Side-chain substitutions in a nanobody against a haloarchaeal lyase

The target was L-malyl-CoA/beta-methylmalyl-CoA lyase (citE1) from Haloarcula marismortui.

Target sequence: MTRLCRTFQTAPAAIPNDNSAKFLVSGLTSKGFQAPDWLVPDIEDGTAPSMKDEAVDNIIEHIPDHADDFAGDILPRVEWAYDDANARERGIEQVTRLAEAVGEELDGFVFPKVGRLDDVRDAAGVIADAERDAGLPEGTLEMAIILETAPGRSDLREICQYATDSRLSGLVFGPVDYTAELGGRTLDGERPRWDGLLEALSNETSAADIVAIGGPFDQLFHERAGVTYYNAEGYADQVAYEATIGIDGSWSLHPKQTEQANRIHMPTVEEMERDLHKIESFNEAKREGTGAVVVDGQMVDEATYKNFANTVKTVRAIDETHPAQTEAYYDDDLLARARDVELIFG

Starting nanobody, numbered sequentially along the chain: QVQLVESGGGMVQPGGSLRLSCAASGFTFSSYEMSWVRRAPGKGPEWVSTISSSGGSTSYADSVKGRFTISRDNAKNTLYLQMNSLKPEDTALYYCARGFKTYWSGTLRYGMDVWGQGTQVTVSS

Predicted complex (target, then binder):
């Protein structure tokens, strides 16, 4: 069973403002379709170097006030880098402090700039040590990593295989740092697409039953004649592409992107009607002793049934976490069918 | 439902004055910066003015400085634009727009995410 993560919303844990926790608190108090599946309080690239300690302080101060009302999961992004001992030392301190102070309210941590498998194991060890020091049960805190280094890409398969027996639950693509490490360039406004990497990420994470998350979309705005406005269609295009190739979730830089990605990653009403009909027809045929059935021109057997069941399982996972979203998205009758239908195979 | 509704447009002679209003609903108005944007016939949108969430800070396009005044009443959820010394080139459809902020790559980025349907201002000689 893959963990639910349609949206990976980063929010700077501190900004240079009288209300330095503004975006953190905005994320923690998000409602409806603006509520992410994963909120990522960002100590790393989202927070200025001089404000890292304040970022940790803000997380400790604000998480307890909001965690009970936040339906999704909370995984801070700490400092780390496979090739920077000082970054690793600061990350260790951040994980240790956060696990001790608010570890019961957190769901895990996100580690950026990981290297080969051994570096991933080291990061997991930091969480394990912090759990022990904080008196938390082993395995309480999950780990996600950002795949954004050449060594990390080289060990992608080994890292995913490691996940099957570890706290590693997700891999996130970081295109900016990855491009920079490879010496890539933007020529004439053309950005690297990295479609081959995204396909490999989808494949290897699926083989390990963990989540794959696409990279951020930083062309946030259009500018025209001195007016700057939100680039809704650009983000929608990227999220749709990610969904079509089997990427489980999308990186969001703001609740508005989160709303778009949450909706795009929902099974559509049409998909849900179609797949429920096939499941219901098969279940009826099996009760009557019929061995196979054709529904809308398609043979339904155990293998194809599981594909239709995945749609229902996805909706049930969203419904368990965010019933307000499913109740707003599907009509009552359709949602009741999804909640109630027996999944014979799956 | 987030909604912005402009009013107060009309026809006026050069040198005249108009006051535009924008009624906001469906969000916490006092938490957002607000802007006026205009679109002249056959042209793209042009930023006119922005006011901070508290109303303490305002900014204007060079083409309207000294003639237009943006203000807001947070108790009434209403944005205003007082337009004086109007010129034929001020003829446009005027929109109010809600500010949209995000923090990325170490900087605070600003744009607009919600617009009204606009109110027509026509300045004819």
């Amino acid at each position: 069973m893959t963990r639910l993560c349609r949206t990976f919303q980063t929010a700077p844990a501190a900004i240079p403002n009288d209300n330095s926790a503004k975006f953190l608190v905005s994320g923690l108090t998000s409602k409806g379709f603006q509520a992410p599946d994963w909120l990522v309080p960002d100590i790393e690239d989202g927070t200025a170097p001089s404000m890292k300690d304040e970022a940790v302080d803000n997380i400790i101060e604000h998480i307890p006030d909001h965690a009970d009302d936040f339906a999704g999961d909370i995984l801070p992004r700490v400092e780390w880098a496979y090739d920077d001992a000082n970054a690793r030392e600061r990350g260790i301190e951040q994980v240790t402090r956060l696990a001790e102070a608010v570890g019961e309210e957190l769901d895990g941590f996100v580690f950026p700039k990981v290297g080969r498998l051994d570096d991933v194991r080291d990061a997991a060890g930091v969480i394990a040590d912090a759990e022990r020091d904080a008196g938390l049960p082993e395995g309480t805190l999950e780990m996600a990593i950002i795949l954004e280094t050449a060594p990390g890409r080289s060990d992608l398969r080994e890292i995913c295989q490691y996940a099957t027996d570890s706290r590693l639950s997700g891999l996130v693509f970081g295109p900016v740092d990855y491009t920079a490490e490879l010496g890539g360039r933007t020529l004439d406004g053309e950005r690297p697409r990295w479609d081959g990497l995204l396909e490999a990420l989808s494949n290897e994470t699926s083989a390990a039953d963990i989540v794959a998350i696409g990279g951020p979309f930083d062309q946030l705005f259009h500018e025209r004649a001195g007016v700057t406005y939100y680039n809704a269609e650009g983000y929608a295009d990227q999220v749709a592409y990610e969904a079509t190739i089997g990427i489980d979730g999308s990186w969001s830089l703001h609740p508005k992107q989160t709303e778009q990605a949450n909706r795009i990653h929902m099974p559509t009403v049409e998909e849900m009607e179609r797949d429920l009909h096939k499941i219901e027809s098969f279940n009826e045929a099996k009760r009557e002793g019929t061995g196979a059935v054709v529904v809308d021109g398609q043979m339904v057997d155990e293998a194809t049934y599981k594909n239709f069941a995945n749609t229902v399982k996805t909706v049930r996972a969203i419904d368990e976490t965010h019933p307000a979203q499913t109740e707003a998205y599907y009509d009552d009758d359709l949602l009741a069918r999804a909640r109630d239908v027996e999944l014979i195979f799956g | 439902q987030v909604q912005l509704v402009e009013s107060g447009g009309g026809m006026v002679q050069p040198g005249g004055s108009l006051r535009l209003s924008c009624a906001a609903s469906g969000f916490t108005f006092s938490s957002y910066e607000m802007s006026w944007v205009r679109r002249a016939p056959g042209k793209g949108p042009e930023w006119v003015s922005t006011i901070s969430s508290s109303g303490g800070s305002t900014s204007y396009a060079d083409s309207v400085k000294g003639r237009f005044t943006i203000s807001r009443d947070n108790a009434k959820n209403t944005l205003y634009l007082q337009m004086n010394s109007l010129k034929p080139e001020d003829t446009a459809l005027y929109y109010c727009a809600r500010g949209f902020k995000t923090y990325w790559s170490g900087t605070l980025r600003y744009g607009m995410d919600v617009w009204g349907q606009g109110t027509q201002v026509t300045v004819s000689s």

Every structure and effect on binding described here was computed rather than measured.

The first candidate, F100H/T102M/M112V in the binder's CDR3 loop, was predicted to bind far worse than the starting design, which remained the current lead. Originally, F100 had rested against target F221, Y230, H254 and K256, T102 had hydrogen-bonded to the backbone of target L253, and M112 had paired backbone to backbone with target T228 and Y230. The candidate could not be placed reliably, so the cause remained uncertain, though a smaller, more polar ring at 100 may have suited the aromatic patch poorly.

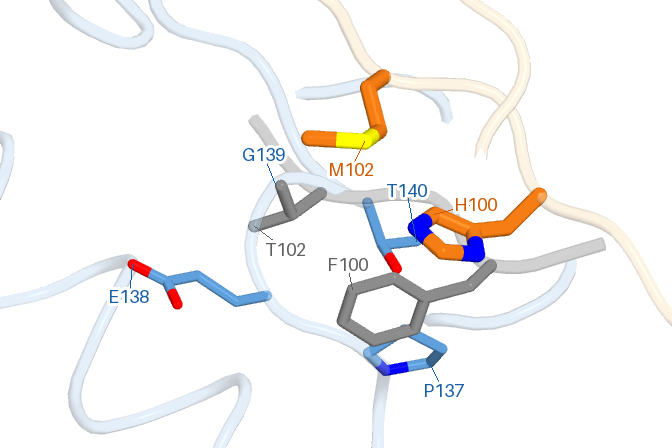
F100H and T102M near target P137, E138, G139 and T140, with the old binder laid onto the new pose, old side chains in gray, new ones in orange and target residues in blue. Each close-up shows one of several predicted models, with close polar atoms joined by dashes; the text follows the consensus of the predictions, so the two can differ.

G99D/T102V/W104Y/T107K, also in CDR3, was predicted to be advantageous and became the current lead. V102 gave up threonine's hydrogen bond and its contact with target F221, lying instead against target L220 and H254. Y104 kept tryptophan's contacts with target D218 and L253 but not P216, while positions 99 and 107 stayed out of steady contact. Nonpolar valine beside a leucine was a plausible benefit, but no substitution was tested separately.

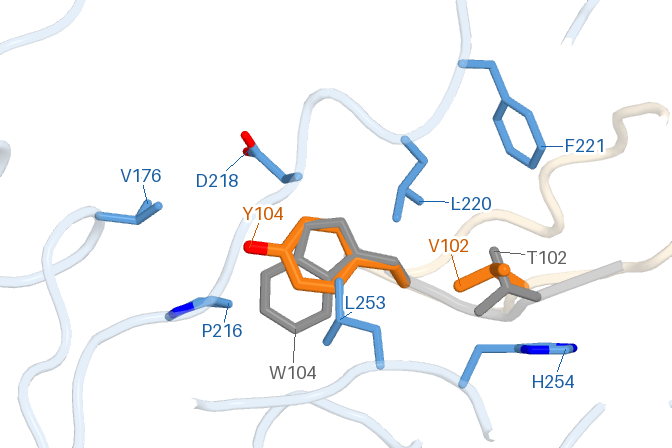
T102V and W104Y with target residues including P216, D218, L220, F221, L253 and H254.

With D99G/K101E/V102W, predicted binding was far worse, and the current lead stood. E101 formed a salt bridge with target K22, touched F23 and made a backbone hydrogen bond to H254, while W102 added target F221 to valine's contacts. Position 99 still had no steady partner. However, binder M112 lost its backbone bond to target Y230, and binder V37 lost target V227. The bulky tryptophan may have shifted the loop at a cost greater than the local gains.

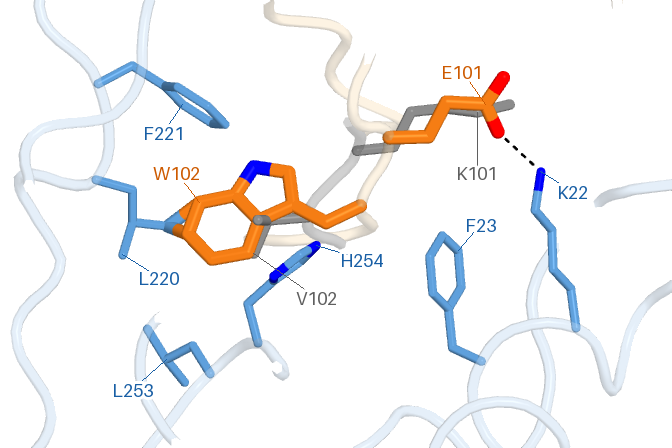
V102W and K101E beside target K22, F23, L220, F221, L253 and H254.

The CDR3 pair F100Q/L108I was predicted to be severely damaging and was dropped. In the current lead, F100 sat among target F221, Y230 and H254, and L108 leaned on target F23. No dependable pose emerged to show what replaced those contacts. Polar glutamine would be a poor stand-in for a phenyl ring among aromatic neighbors, although isoleucine could also have contributed.

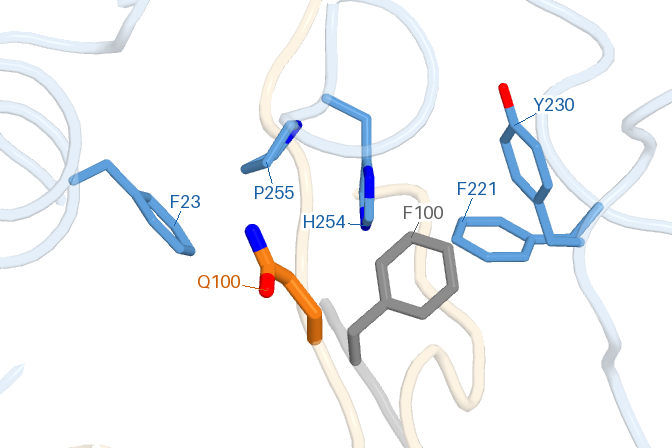
F100Q with target F23, F221, Y230, H254 and P255.

Y103I/G111N/M112Q was predicted to bind much worse than the current lead and was discarded. Within CDR3, Y103 had covered a hydrophobic patch of target P12, I15, P16 and F23, G111 had grazed target F221 and T228, and M112 had touched target V227 alongside its backbone pairing. The new arrangement was too uncertain to interpret. Losing the broad ring and crowding the glycine position were both possible causes.

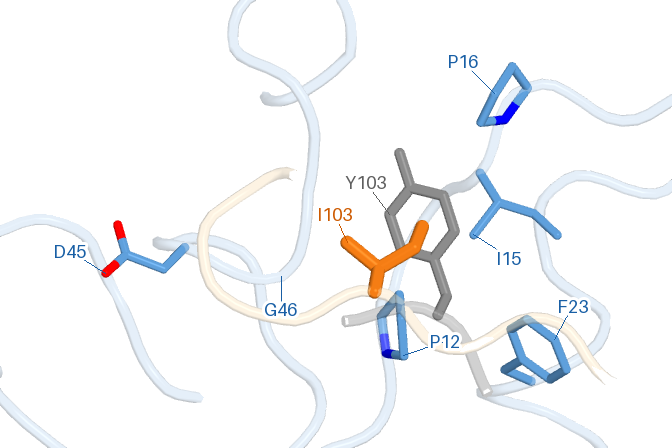
Y103I with target P12, I15, P16, F23, D45 and G46.

The candidate D99G/K101T/K107T was predicted to bind better and took over as the current lead. It restored the starting residues at 99 and 107, neither in steady contact with the target. T101 only brushed target K22, F23 and H254, much as lysine had brushed the latter pair. Elsewhere, binder F100 regained target K256 and binder W115 regained target V227. Removing a positive charge near target K22 may have eased repulsion, though the reversions could have mattered too.

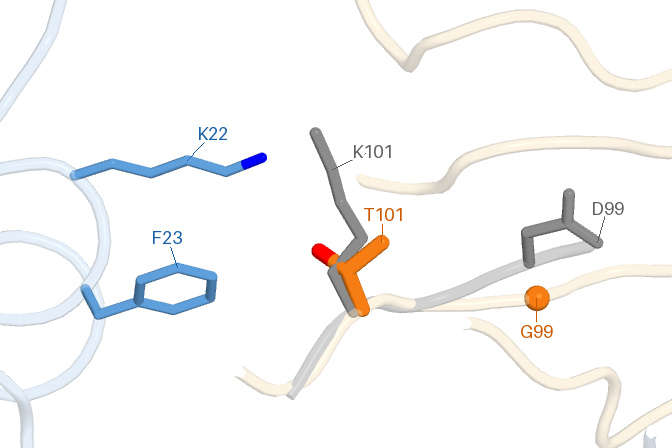
K101T and D99G near target K22 and F23.

S53E/T107K/L108Y/R109L was predicted to be tolerated without benefit, so the current lead was kept. In CDR2, E53 made a salt bridge to target K22 where serine had no partner. In CDR3, Y108 traded leucine's contact with target F23 for I15 and P16, hydrogen-bonding to the P16 backbone. L109 met target F221 as arginine had, and K107 made no lasting contact. The contacts did not explain why the added bonds brought no gain.

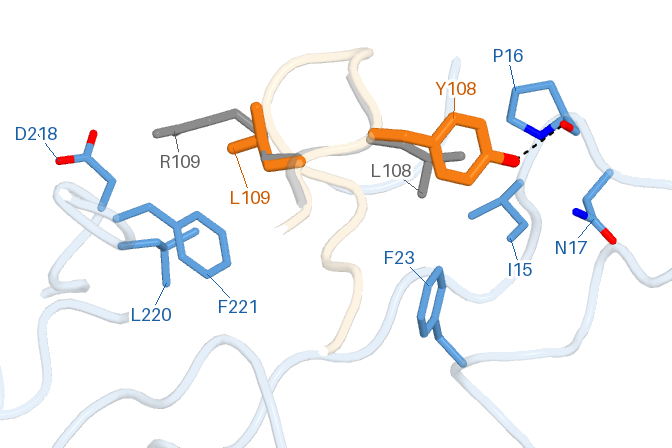
L108Y and R109L with target I15, P16, N17, F23, D218, L220 and F221.

For T101E/V102Y, the prediction was far worse binding, and neither substitution was retained. E101 again bridged to target K22 and made a backbone bond to H254, while Y102 reached target F221 in addition to L220 and H254. Binder M112 lost its contact with target V227. Glutamate at 101 with a large aromatic at 102 had now fared badly twice, and the two effects could not be separated.

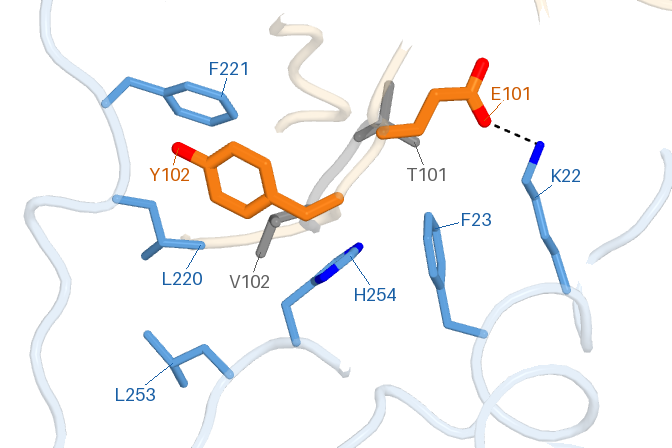
V102Y and T101E beside target K22, F23, L220, F221, L253 and H254.

On its own, R109L was predicted to be neutral and was not adopted. Leucine lay against target F221 just as arginine had, suggesting that this contact relied on the hydrocarbon part of the side chain more than its charge. Gains nearby, including a hydrogen bond from binder Y104 to target D218, made no evident difference.

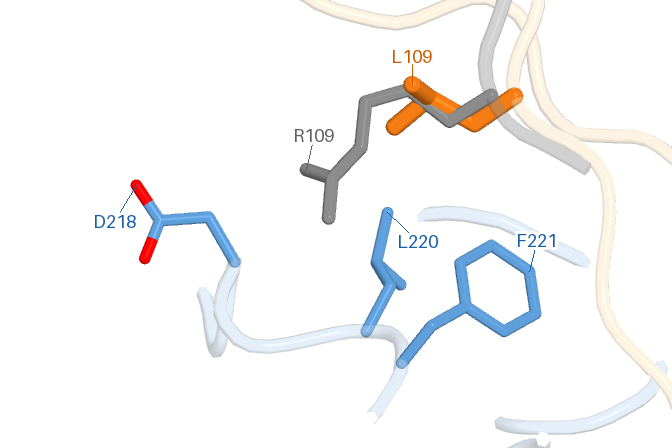
R109L next to target D218, L220 and F221.

S31R/P45R/S105R/L108Y was predicted to be advantageous, and all four substitutions entered the current lead. R31 in CDR1 hydrogen-bonded to target T29 and R105 in CDR3 reached target V176, where the short serines had made no steady contact. Y108 again lay on target I15 and P16 and bonded to the P16 backbone. Framework R45 only skimmed target A225, V227 and Y229, whereas proline had rested on V227, a contact binder M112 also lost. Longer side chains may have helped by widening the interface, but none could be credited individually.

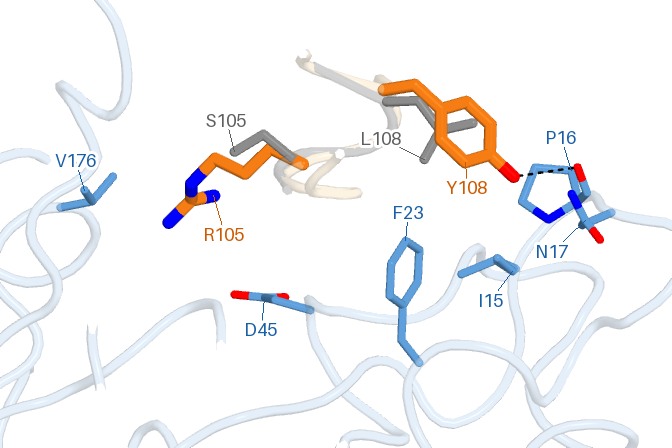
L108Y and S105R with target I15, P16, N17, F23, D45 and V176.

The CDR2 candidate S53E/S59Y was predicted to bind about as well as the current lead, which stayed in place. E53 once more formed a salt bridge with target K22, and position 59 had no steady contact before or after. Binder R31 and R45 gained hydrogen bonds to target S30 and Y229, respectively. A surface salt bridge often barely repays the cost of stripping water from its charges, which may explain why neither candidate with E53 advanced.

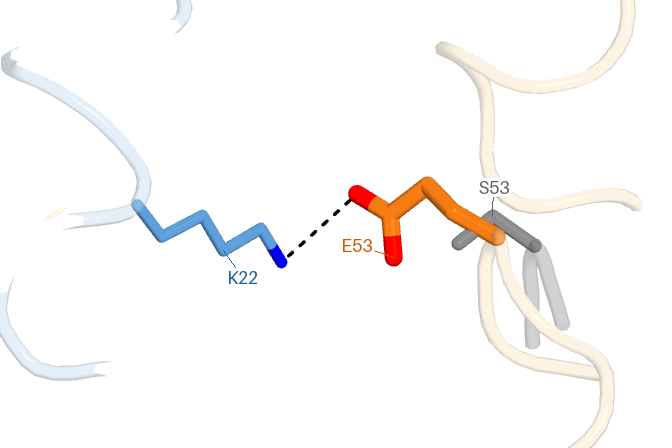
S53E and target K22.

R31S/R45P/G111A was predicted to be highly damaging and was rejected. Reverting position 31 removed the hydrogen bond to target T29, while P45 settled against target A225 and V227. A111 pressed on target F221 and T228, which glycine had only grazed, and binder R105 lost target V176. Even a methyl group may have been too much beside the backbone pairing at 112, although the two reversions clouded that reading.

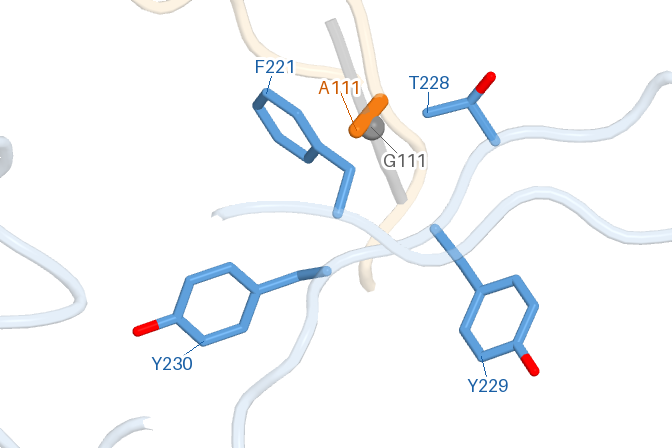
G111A with target F221, T228, Y229 and Y230.

The single substitution Y104M was predicted to be tolerated, and the current lead kept its tyrosine. Methionine touched the same target residues, D218 and L253, suggesting that an aromatic ring was not essential here. Changes elsewhere ran both ways: binder E33 gained a salt bridge with target K22, for example, while binder Y103 lost target P12.

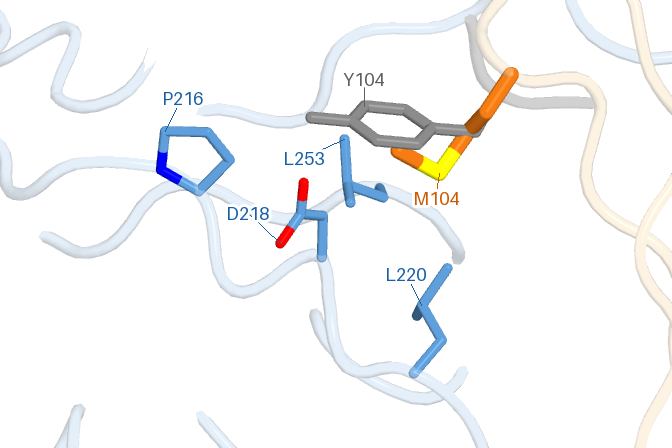
Y104M with target P216, D218, L220 and L253.

Better binding was predicted for Y32W/S59Y, which became the current lead. In CDR1, Y32 had hydrogen-bonded to target Q34, whereas W32 lay against target H254 and K256, and neighboring R31 gained a bond to target S30. A broad indole ring suits both a histidine ring and the hydrocarbon stem of lysine. Tryptophan was the likelier contributor, though untested alone, because Y59 had no steady contact and had already appeared in a neutral candidate.

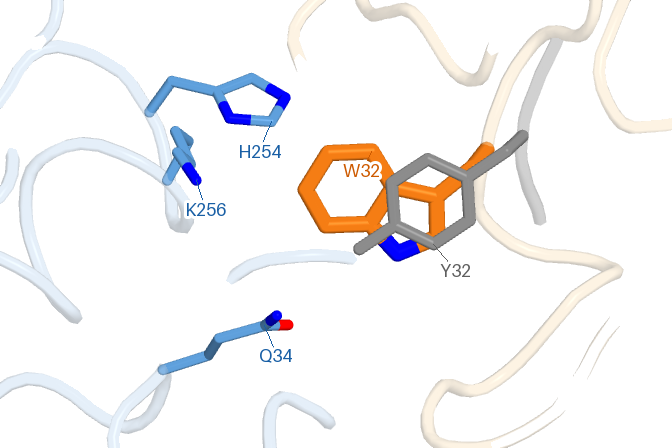
Y32W with target Q34, H254 and K256.

R39Q/K43E/E89D left predicted binding essentially unchanged and was not carried forward. None of these framework positions engaged the target steadily before or after, so the shift toward negative charge probably lay too far away to matter. Binder R109 picked up target L220 without apparent benefit.

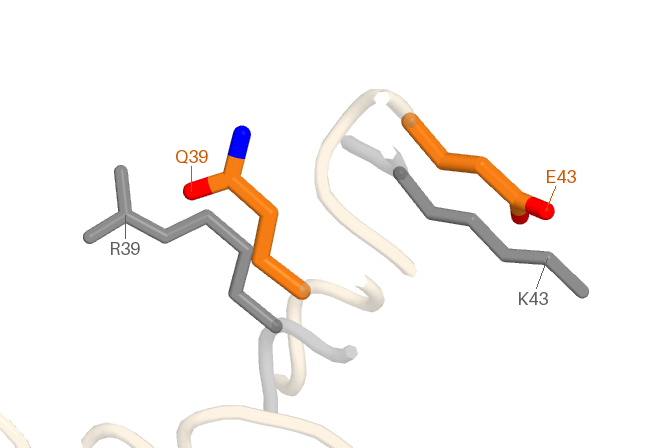
R39Q and K43E, with no target residue near enough to draw.

The CDR3 candidate F100T/V102H/Y104S was predicted to bind far worse, leaving the current lead intact. It replaced the ring lying against target F221, Y230, H254 and K256, the valine against L220 and H254, and the tyrosine against D218 and L253. Its modelled placement was unreliable, but three polar replacements plausibly stripped away much of the loop's hydrophobic contact surface.

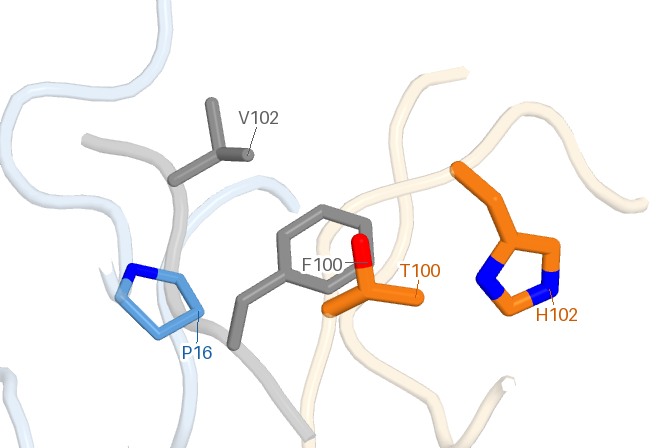
F100T and V102H near target P16, with the old binder laid onto the new pose.

V5Q was predicted to make no real difference and was left out. Neither valine nor glutamine at this framework position held any steady contact with the target. Binder R109 again gained target L220, with no evident effect.

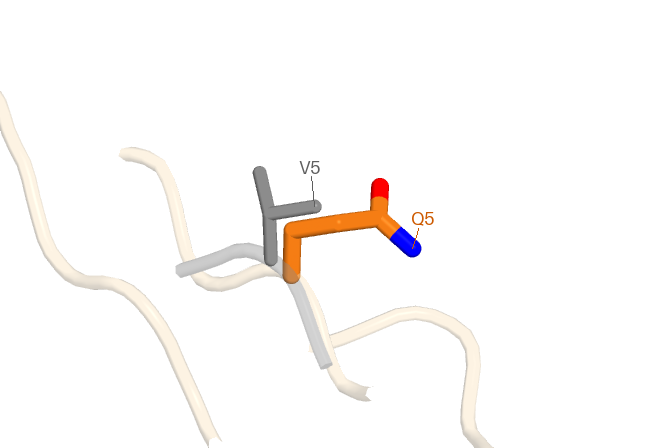
V5Q, with no target residue within drawing range.

R39Q/R109K was predicted to be tolerated but did not displace the current lead. Framework position 39 remained out of contact, and K109 rested on target F221 as arginine and leucine had, consistent with a need for a hydrocarbon stretch. Binder W32 lost its contact with target K256 at no clear cost.

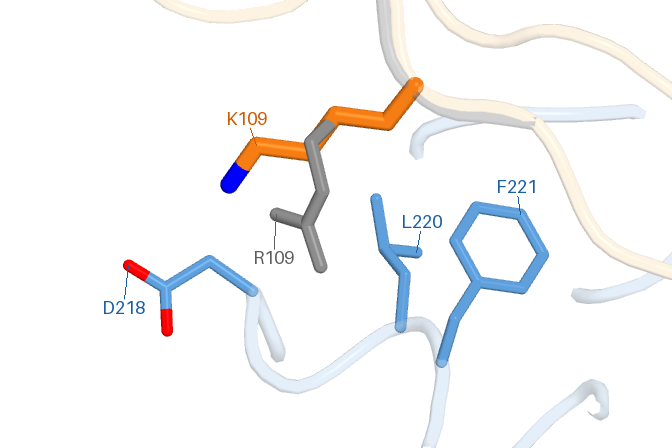
R109K next to target D218, L220 and F221.

The best design overall was the lead established by Y32W/S59Y. It carried S31R/Y32W/P45R/S59Y/K101T/T102V/W104Y/S105R/L108Y, had a confidently modelled interface, and was predicted to bind far better than the starting nanobody.

Final sequence: QVQLVESGGGMVQPGGSLRLSCAASGFTFSRWEMSWVRRAPGKGREWVSTISSSGGSTYYADSVKGRFTISRDNAKNTLYLQMNSLKPEDTALYYCARGFTVYYRGTYRYGMDVWGQGTQVTVSS

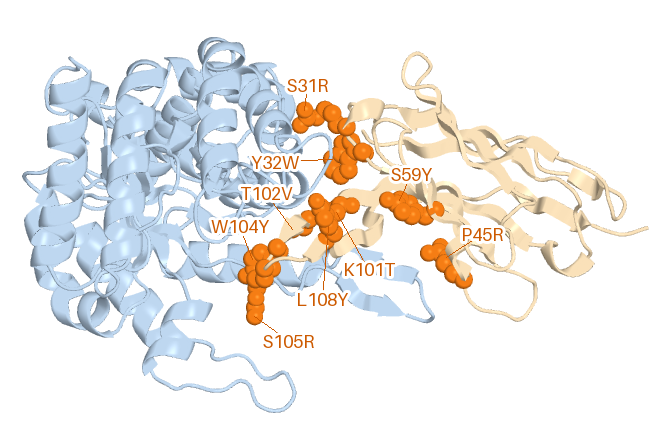
The whole final complex, with the target in pale blue, the binder in pale orange and side chains that differ from the start as orange spheres.

Taken together, the predictions favored an interface carried by CDR3, with aromatic rings on two patches: binder F100 against target F221, Y230, H254 and K256, and binder Y103 against target P12, I15, P16 and F23. Between them, the best design had neutral threonine at 101 and compact, nonpolar valine at 102. It also preserved glycine at 111, the backbone pairing of M112 with target T228 and Y230, the salt bridge from D113 to target K256, and framework W115 against target V227 and Y229.

Around that core, the predictions favored candidates with a long hydrogen-bond donor at 31 facing target S26, T29 and S30, tryptophan at 32 facing target H254 and K256, and tyrosine at 108 facing target I15 and P16, although each arrived with other substitutions. Binder E33 supplied a salt bridge to target K22. Position 104 accepted tyrosine or methionine, position 109 accepted arginine, leucine or lysine, and framework changes away from the target mattered little.

The predictions disfavored candidates that removed the phenyl ring at 100 or the tyrosine at 103, enlarged G111, or combined glutamate at 101 with a bulky aromatic at 102. Additional salt bridges to target K22 never came with a predicted gain, so a new contact was a poor guide unless the core interactions survived and the whole design improved.